# Side-chain swaps in a nanobody against a phosphoribosyltransferase

Target, a phosphoribosyltransferase from Chitinophagaceae: MYFLDRYDAARQLAIPLEKYKHEEGVILAVPRGGVPIGYYLAKHLDLPLDLLMTKKLGHPSQKEYAIGAVGIEDSIVEQSAGIPPEYIEREIRHIRRQLIERYKKFMGSKQPADLRGKTVIIVDDGVATGRTILATIKMLRSRHPAKLVVAVPVASEEAALRIKQEVDDFICLYIPSVFYGVGQFYTDFSQTTDEEVMVLLKELNARDHAA

Starting nanobody, numbered sequentially along its chain: QVQLQESGGGLVQPGGSLRLSCAASGFNFSKEYMYWVRQAPEKGLEWVSTIDPFGFNTYYKDSVKGRFTVSRDNAKNTLYLQMNSLKPEDAAQYYCAKPKGLYPGLPENVLENSYRGQGTQVTVSS

Folding the sequences together gives this model.
Amino acid sequence: MYFLDRYDAARQLAIPLEKYKHEEGVILAVPRGGVPIGYYLAKHLDLPLDLLMTKKLGHPSQKEYAIGAVGIEDSIVEQSAGIPPEYIEREIRHIRRQLIERYKKFMGSKQPADLRGKTVIIVDDGVATGRTILATIKMLRSRHPAKLVVAVPVASEEAALRIKQEVDDFICLYIPSVFYGVGQFYTDFSQTTDEEVMVLLKELNARDHAA
Amino acid sequence: QVQLQESGGGLVQPGGSLRLSCAASGFNFSKEYMYWVRQAPEKGLEWVSTIDPFGFNTYYKDSVKGRFTVSRDNAKNTLYLQMNSLKPEDAAQYYCAKPKGLYPGLPENVLENSYRGQGTQVTVSS
Repeated sequence: MYFLDRYDAARQLAIPLEKYKHEEGVILAVPRGGVPIGYYLAKHLDLPLDLLMTKKLGHPSQKEYAIGAVGIEDSIVEQSAGIPPEYIEREIRHIRRQLIERYKKFMGSKQPADLRGKTVIIVDDGVATGRTILATIKMLRSRHPAKLVVAVPVASEEAALRIKQEVDDFICLYIPSVFYGVGQFYTDFSQTTDEEVMVLLKELNARDHAA
Repeated sequence: QVQLQESGGGLVQPGGSLRLSCAASGFNFSKEYMYWVRQAPEKGLEWVSTIDPFGFNTYYKDSVKGRFTVSRDNAKNTLYLQMNSLKPEDAAQYYCAKPKGLYPGLPENVLENSYRGQGTQVTVSS
């Protein structure tokens, strides 16, 4: 299965997501590549769009190994044995500062969406390993959404199996047996730029003000 | 019912310019990938250009890249093709096209599975 670009993938992803039209929901797009998909889906489903600002909390001696996740208003630490508490505290503060600066760059003075009682739909252009998104799912549970949904055009078999067990609905168009990278499944996988993200978010904000 | 109406063709000298238009109705134009295809006499149908539903991503056959510009106006349900630096090999019947399915796939696939209008003739001669 092959997508021309992220908007093509989003158009196809919208079909199984039609059931969420008119629910009290919010789409959380993983920047940057998830934003074109979130933009399309927000317009199609008539749902608000916000950014999923998270970053893995890395092990001090093996930074690629996630021991948790950090967001703007929350965090989760899943593995702390043998790790200095001061490292964890310092790293969370450092990551959160970076996320707040990036959120402000894209969203200006807007506050993060209130997720309590809502259908939260996390979107991205694909999922390779799923380690960060799995920790993020657990972290977002503390925000008391009514339902957590993950919707991606493509995911590895490993990631798909794990995510499906942790969310209320997992929507994925293609789960290939051979997976070298998300871009493998797109004809055009050009990097989504900060400028593109800001243009898309500005267009959605103008729609919301006119309403 | 899908309806596509091309216009703007004509006779032009080599190096000249033309702007084609395609009026669309009977479907949700703003949600569709739209295509330009062309057919020269005694030749097969050839893909020329593709534009996404929002006009953000555009794609061109190598031989027209840099000379042709596809655009759309979703408020008017209209697709455009600006053709500059026209060459004799560009002479053809030009059609706008809409995919029959939800999956546009590779741009060349529109040649087999699309709705097309009656076309507009572009003639390039000195």

All structures and binding effects described here were computed, and none was checked by experiment.

## CDR1 and CDR2 around the target's Asp5 and Tyr7

The first candidate, Y33R in CDR1, was predicted to diminish binding greatly. Tyr33 had rested against the target's Leu4, Asp5, Tyr7 and Asp8, hydrogen-bonding to Asp5 and the Asp8 backbone. The variant could not be placed reliably, suggesting that a complementary charge was no substitute for the ring's fit.

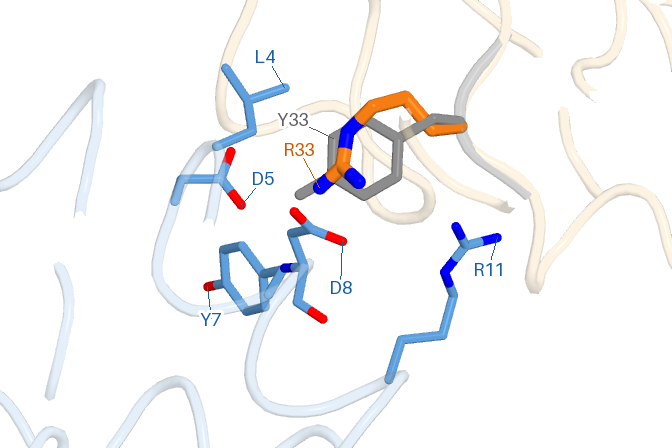
Y33R laid onto the earlier pose, with the old side chain gray, the new one orange, and target Leu4, Asp5, Tyr7, Asp8 and Arg11 blue. Throughout, dashed lines are the polar contacts of just the one model drawn; the text goes by what most predictions agree on, which may be fewer bonds.

With N57D in CDR2, predicted binding was also far weaker. Asn57 had hydrogen-bonded to the target's Asp5, which already lay near the binder's Asp52. Another negative charge there probably added repulsion, though no dependable pose emerged to show it.

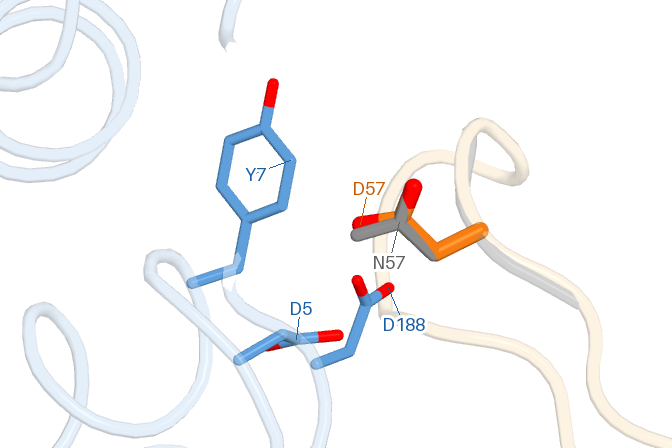
N57D laid onto the earlier pose, beside target Asp5, Tyr7 and Asp188.

The CDR2 swap F54Y sharply diminished predicted binding. Phe54 had nestled among the target's Tyr7, Tyr39 and Tyr40. The variant's placement was uncertain, but this aromatic cluster may have offered an added hydroxyl neither room nor a partner.

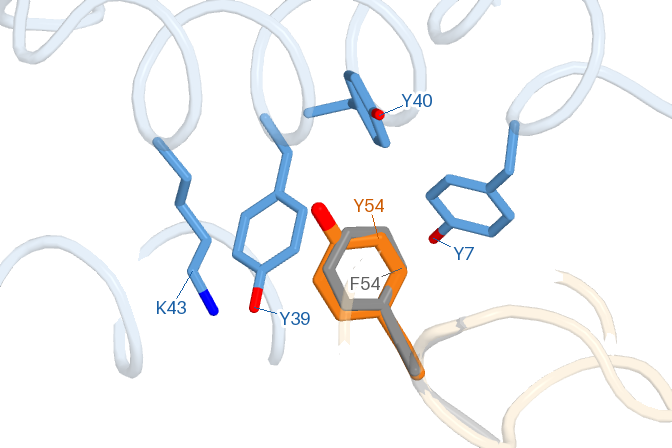
F54Y laid onto the earlier pose, among target Tyr7, Tyr39, Tyr40 and Lys43.

## The loops facing the target's helices

Y103H in CDR3 left predicted binding much weaker. Tyr103 had only grazed the target's Arg11 and Gln12, and the histidine variant gave no trustworthy pose. Such light contacts did not explain so large a loss.

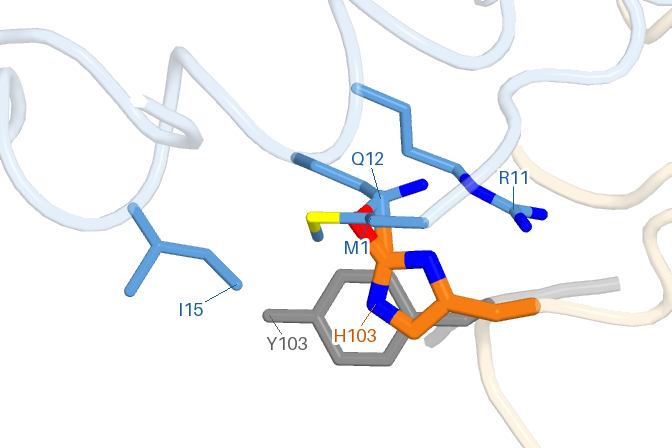
Y103H near target Met1, Arg11, Gln12 and Ile15.

F56N in CDR2 was predicted to diminish binding severely, so the starting design remained the current lead. Phe56 had lain against the target's Tyr7 and Leu200. A short, polar asparagine presumably covered this hydrophobic surface poorly, although the variant could not be positioned with confidence.

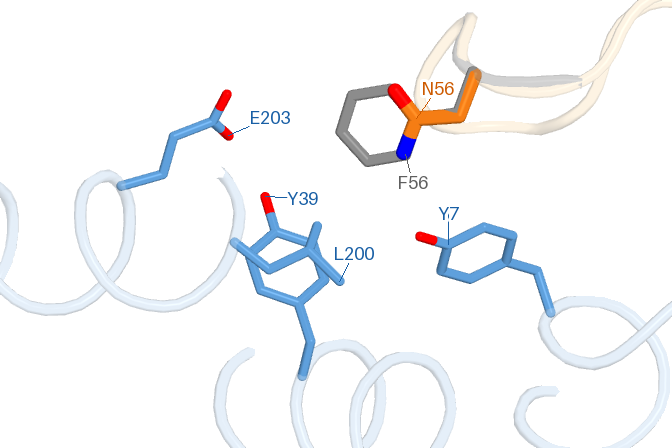
F56N laid onto the earlier pose, near target Tyr7, Tyr39, Leu200 and Glu203.

K31F in CDR1 was predicted to boost binding and became the current lead. Lys31 had hydrogen-bonded to the target's His44. Phe31 instead pressed against the target's Tyr40, Lys43 and His44, with a backbone hydrogen bond to Tyr40. Broader packing, and perhaps the removal of a positive charge near Lys43, could account for the gain.

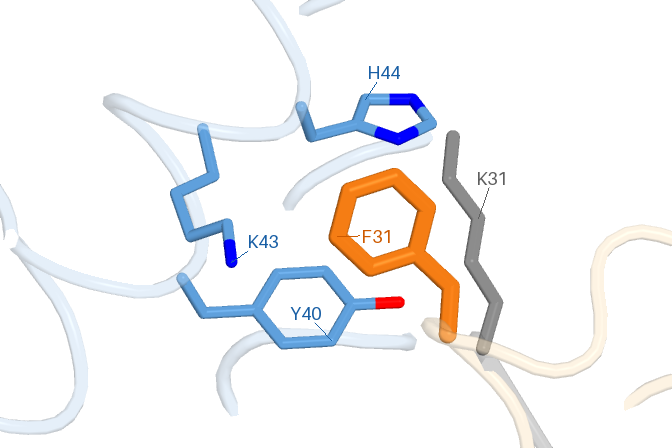
K31F beside target Tyr40, Lys43 and His44.

With F56K/Y103R added, predicted binding was stronger, and both swaps were carried forward. In the preceding lead, Phe56 had leaned on the target's Tyr7. Lys56 kept that contact, reached the target's Leu200 and formed a salt bridge with its Glu203. Unlike asparagine, lysine offers a long hydrocarbon stem with a charged tip. Arg103 retained the backbone hydrogen bond that Tyr103 had made to the target's Arg11 in that lead. Neither swap was tried alone, so the credit could not be divided.

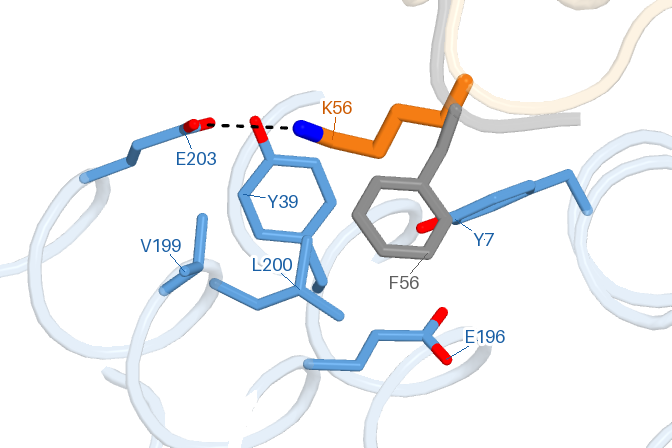
F56K with surrounding target residues, including Tyr7, Leu200 and Glu203.

The next candidate, F31S, diminished predicted binding. Serine gave up the ring's contacts with the target's Tyr40, Lys43 and His44 and merely brushed Arg11, probably being too small to span the site. CDR3 also rearranged its contacts, gaining some with the target's Gln12 but losing others with Leu4 and Asp8.

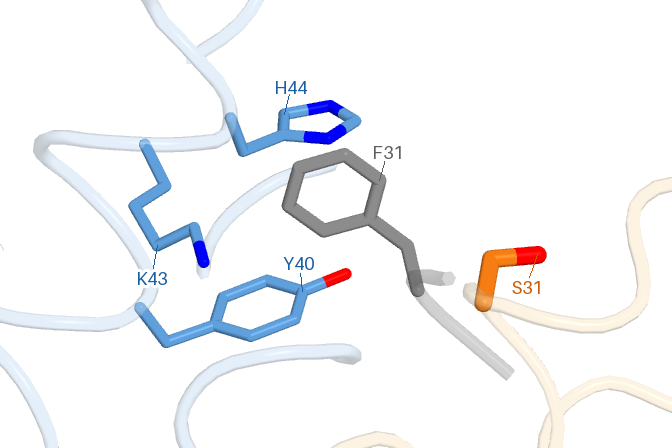
F31S beside target Tyr40, Lys43 and His44.

Predicted binding was weaker with P104Y in CDR3. Proline had skimmed the target's Tyr2, Asp8, Arg11 and Gln12, and tyrosine made similarly faint contacts, with Phe3 replacing Arg11. The binder's Leu106 also came away from the target's Leu4, so the larger ring seemed to disturb the loop without adding firm packing.

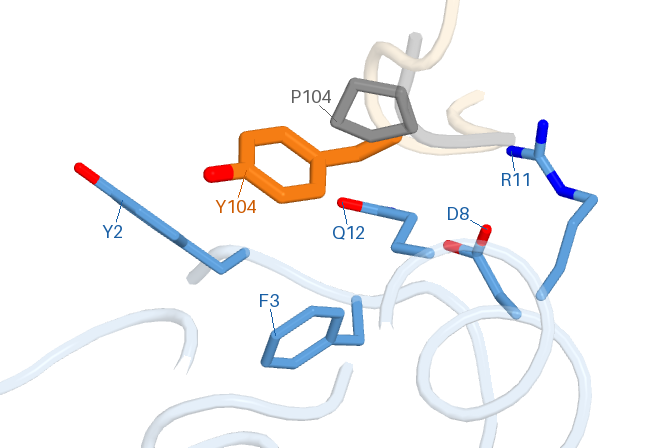
P104Y near target Tyr2, Phe3, Asp8, Arg11 and Gln12.

The reversal F31K was predicted to diminish binding greatly. It removed the ring lying on the target's Tyr40, Lys43 and His44, and no reliable pose remained. Lysine had allowed a pose in the starting design, so its cost may have depended on the intervening swaps.

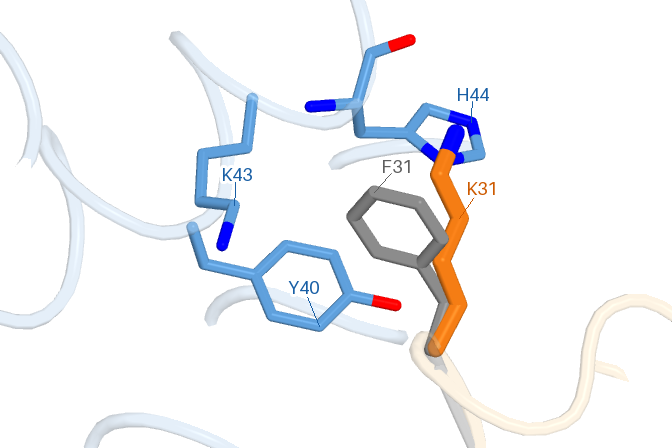
F31K laid onto the earlier pose, beside target Tyr40, Lys43 and His44.

## CDR2 and CDR3 along the target's N-terminal stretch

Y59F in CDR2 made predicted binding far weaker. Tyr59 had packed against the target's Leu4 and Asp188 and hydrogen-bonded to Asp5 and Asp188. The variant's pose was uncertain, but phenylalanine lacks only the hydroxyl, which pointed to those hydrogen bonds as the important loss.

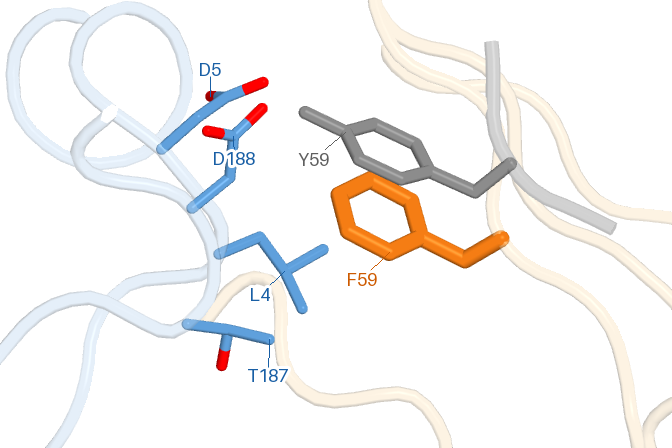
Y59F among target Leu4, Asp5, Thr187 and Asp188.

P99L in CDR3 boosted predicted binding and joined K31F/F56K/Y103R in the current lead. Pro99 had made no lasting contact, and leucine only just reached the target's Arg11, while the binder's Pro104 settled against the target's Tyr2. The benefit may have been indirect, with the removal of a rigid proline letting the loop sit differently.

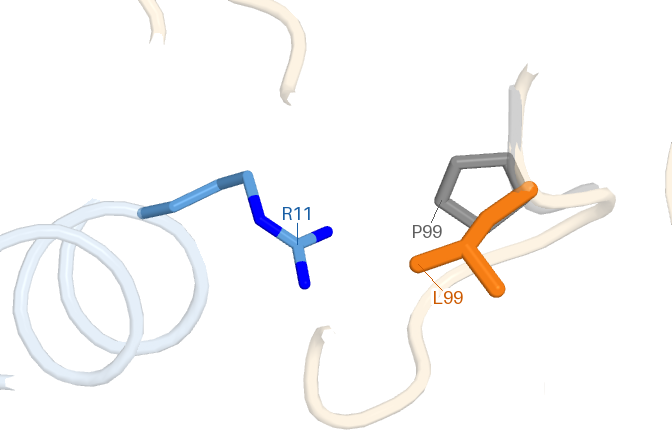
P99L near target Arg11.

With G105K in CDR3, predicted binding was much weaker. Gly105 had made a backbone hydrogen bond to the target's Asp8, whereas lysine only brushed Tyr2. The binder's Glu32 gained a salt bridge with the target's Arg11, but the binder's Phe31 and Arg103 lost their backbone hydrogen bonds to the target. Making room for a side chain may have displaced the loops.

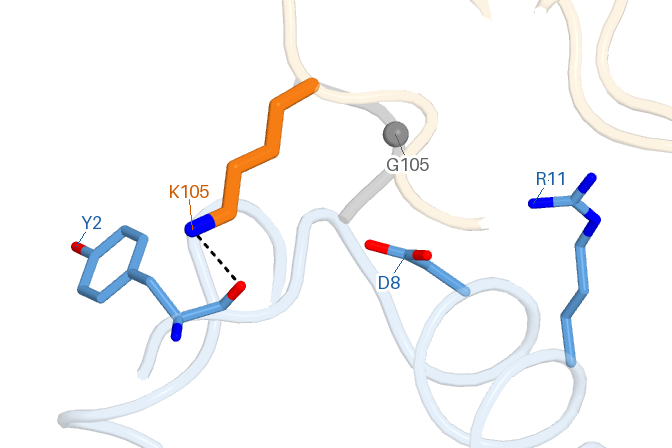
G105K near target Tyr2, Asp8 and Arg11.

P104V was predicted to diminish binding. Valine traded proline's packing against the target's Tyr2 and Gln12 for contacts with Leu4 and Asp8. Together with the tyrosine result, this suggested that proline's compact, constrained shape suited this part of the loop.

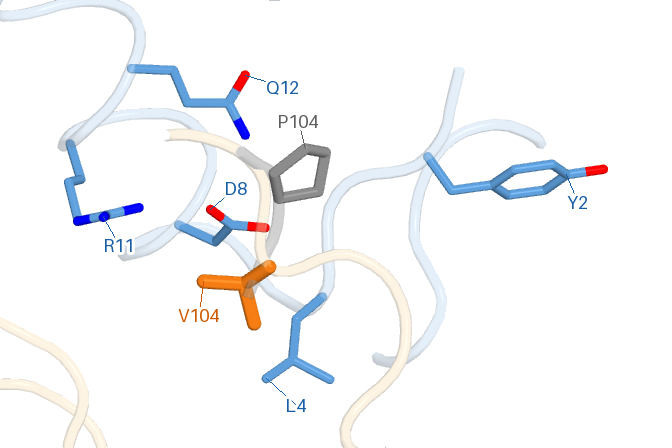
P104V among target Tyr2, Leu4, Asp8, Arg11 and Gln12.

For N57W, predicted binding was far weaker. Tryptophan preserved packing against the target's Tyr7 but lost the hydrogen bond to Asp5, and the binder's Tyr33 lost contact with the target's Arg11. Since aspartate had also fared poorly, the position appeared to need a small, neutral hydrogen-bond donor.

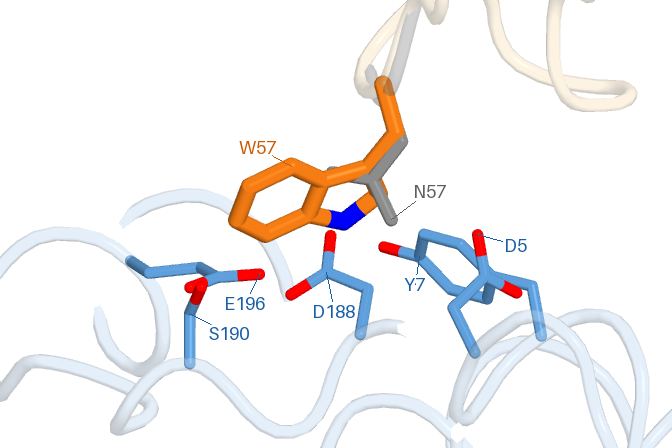
N57W with nearby target residues, including Asp5, Tyr7 and Asp188.

Y59R greatly diminished predicted binding. Arginine still touched the target's Leu4 and replaced tyrosine's hydrogen bonds to Asp5 and Asp188 with salt bridges. However, packing against Asp188 disappeared, as did the bond from the binder's Asn57 to Asp5. Geometry apparently mattered more than charge at this acidic patch.

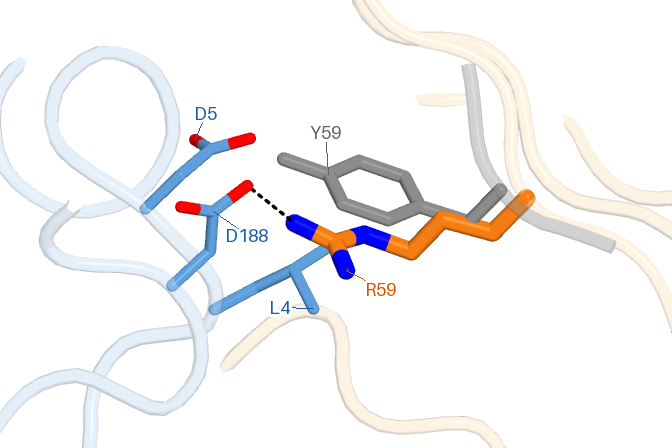
Y59R beside target Leu4, Asp5 and Asp188.

G105P also gave much weaker predicted binding. Proline lay against the target's Leu4 and Asp8 but, having no backbone NH, could not donate a hydrogen bond, and glycine's bond to Asp8 was gone. The binder's Phe31, Lys56 and Pro104 lost contacts too. As with lysine, added bulk seemed to unsettle the wider interface.

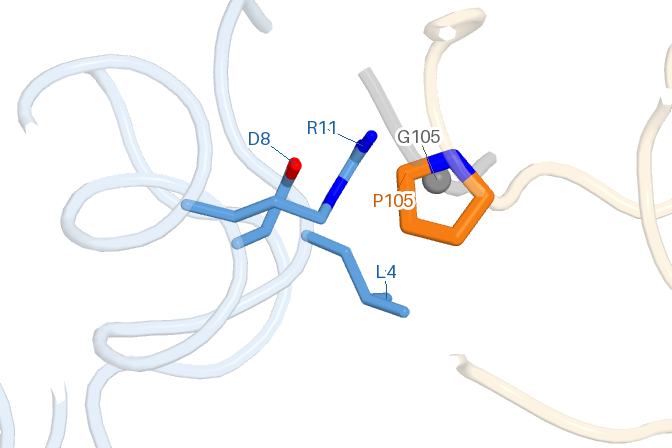
G105P near target Leu4, Asp8 and Arg11.

## The interface as a whole

The best candidate carried K31F/F56K/P99L/Y103R. Its interface was modeled with confidence, and its predicted binding was far stronger than that of the starting design.

Final nanobody: QVQLQESGGGLVQPGGSLRLSCAASGFNFSFEYMYWVRQAPEKGLEWVSTIDPFGKNTYYKDSVKGRFTVSRDNAKNTLYLQMNSLKPEDAAQYYCAKLKGLRPGLPENVLENSYRGQGTQVTVSS

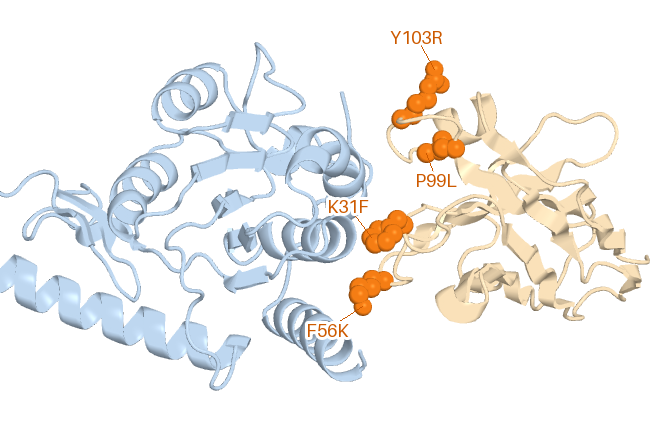
The final complex, with the target pale blue, the binder pale orange and the side chains changed by K31F/F56K/P99L/Y103R as orange spheres.

The predictions favored neutral hydrogen-bond donors around the target's Asp5, supplied by the binder's Tyr33, Asn57 and Tyr59. They preferred phenylalanine at binder positions 54, within the target's tyrosine cluster, and 31, against its Tyr40, Lys43 and His44. Position 56 appeared to need a side chain large enough to cover the target's Tyr7, and lysine, favored together with the binder's Arg103, also reached the target's Glu203. In CDR3, they favored leucine at 99, proline at 104 and glycine at 105.

By the same predictions, the changes to avoid in the binder were arginine at 33 or 59, an acid or a bulky ring at 57, and a hydroxyl added at 54 or removed at 59. Serine or lysine at 31, asparagine at 56, histidine at 103 and extra bulk at 104 or 105 were also disfavored.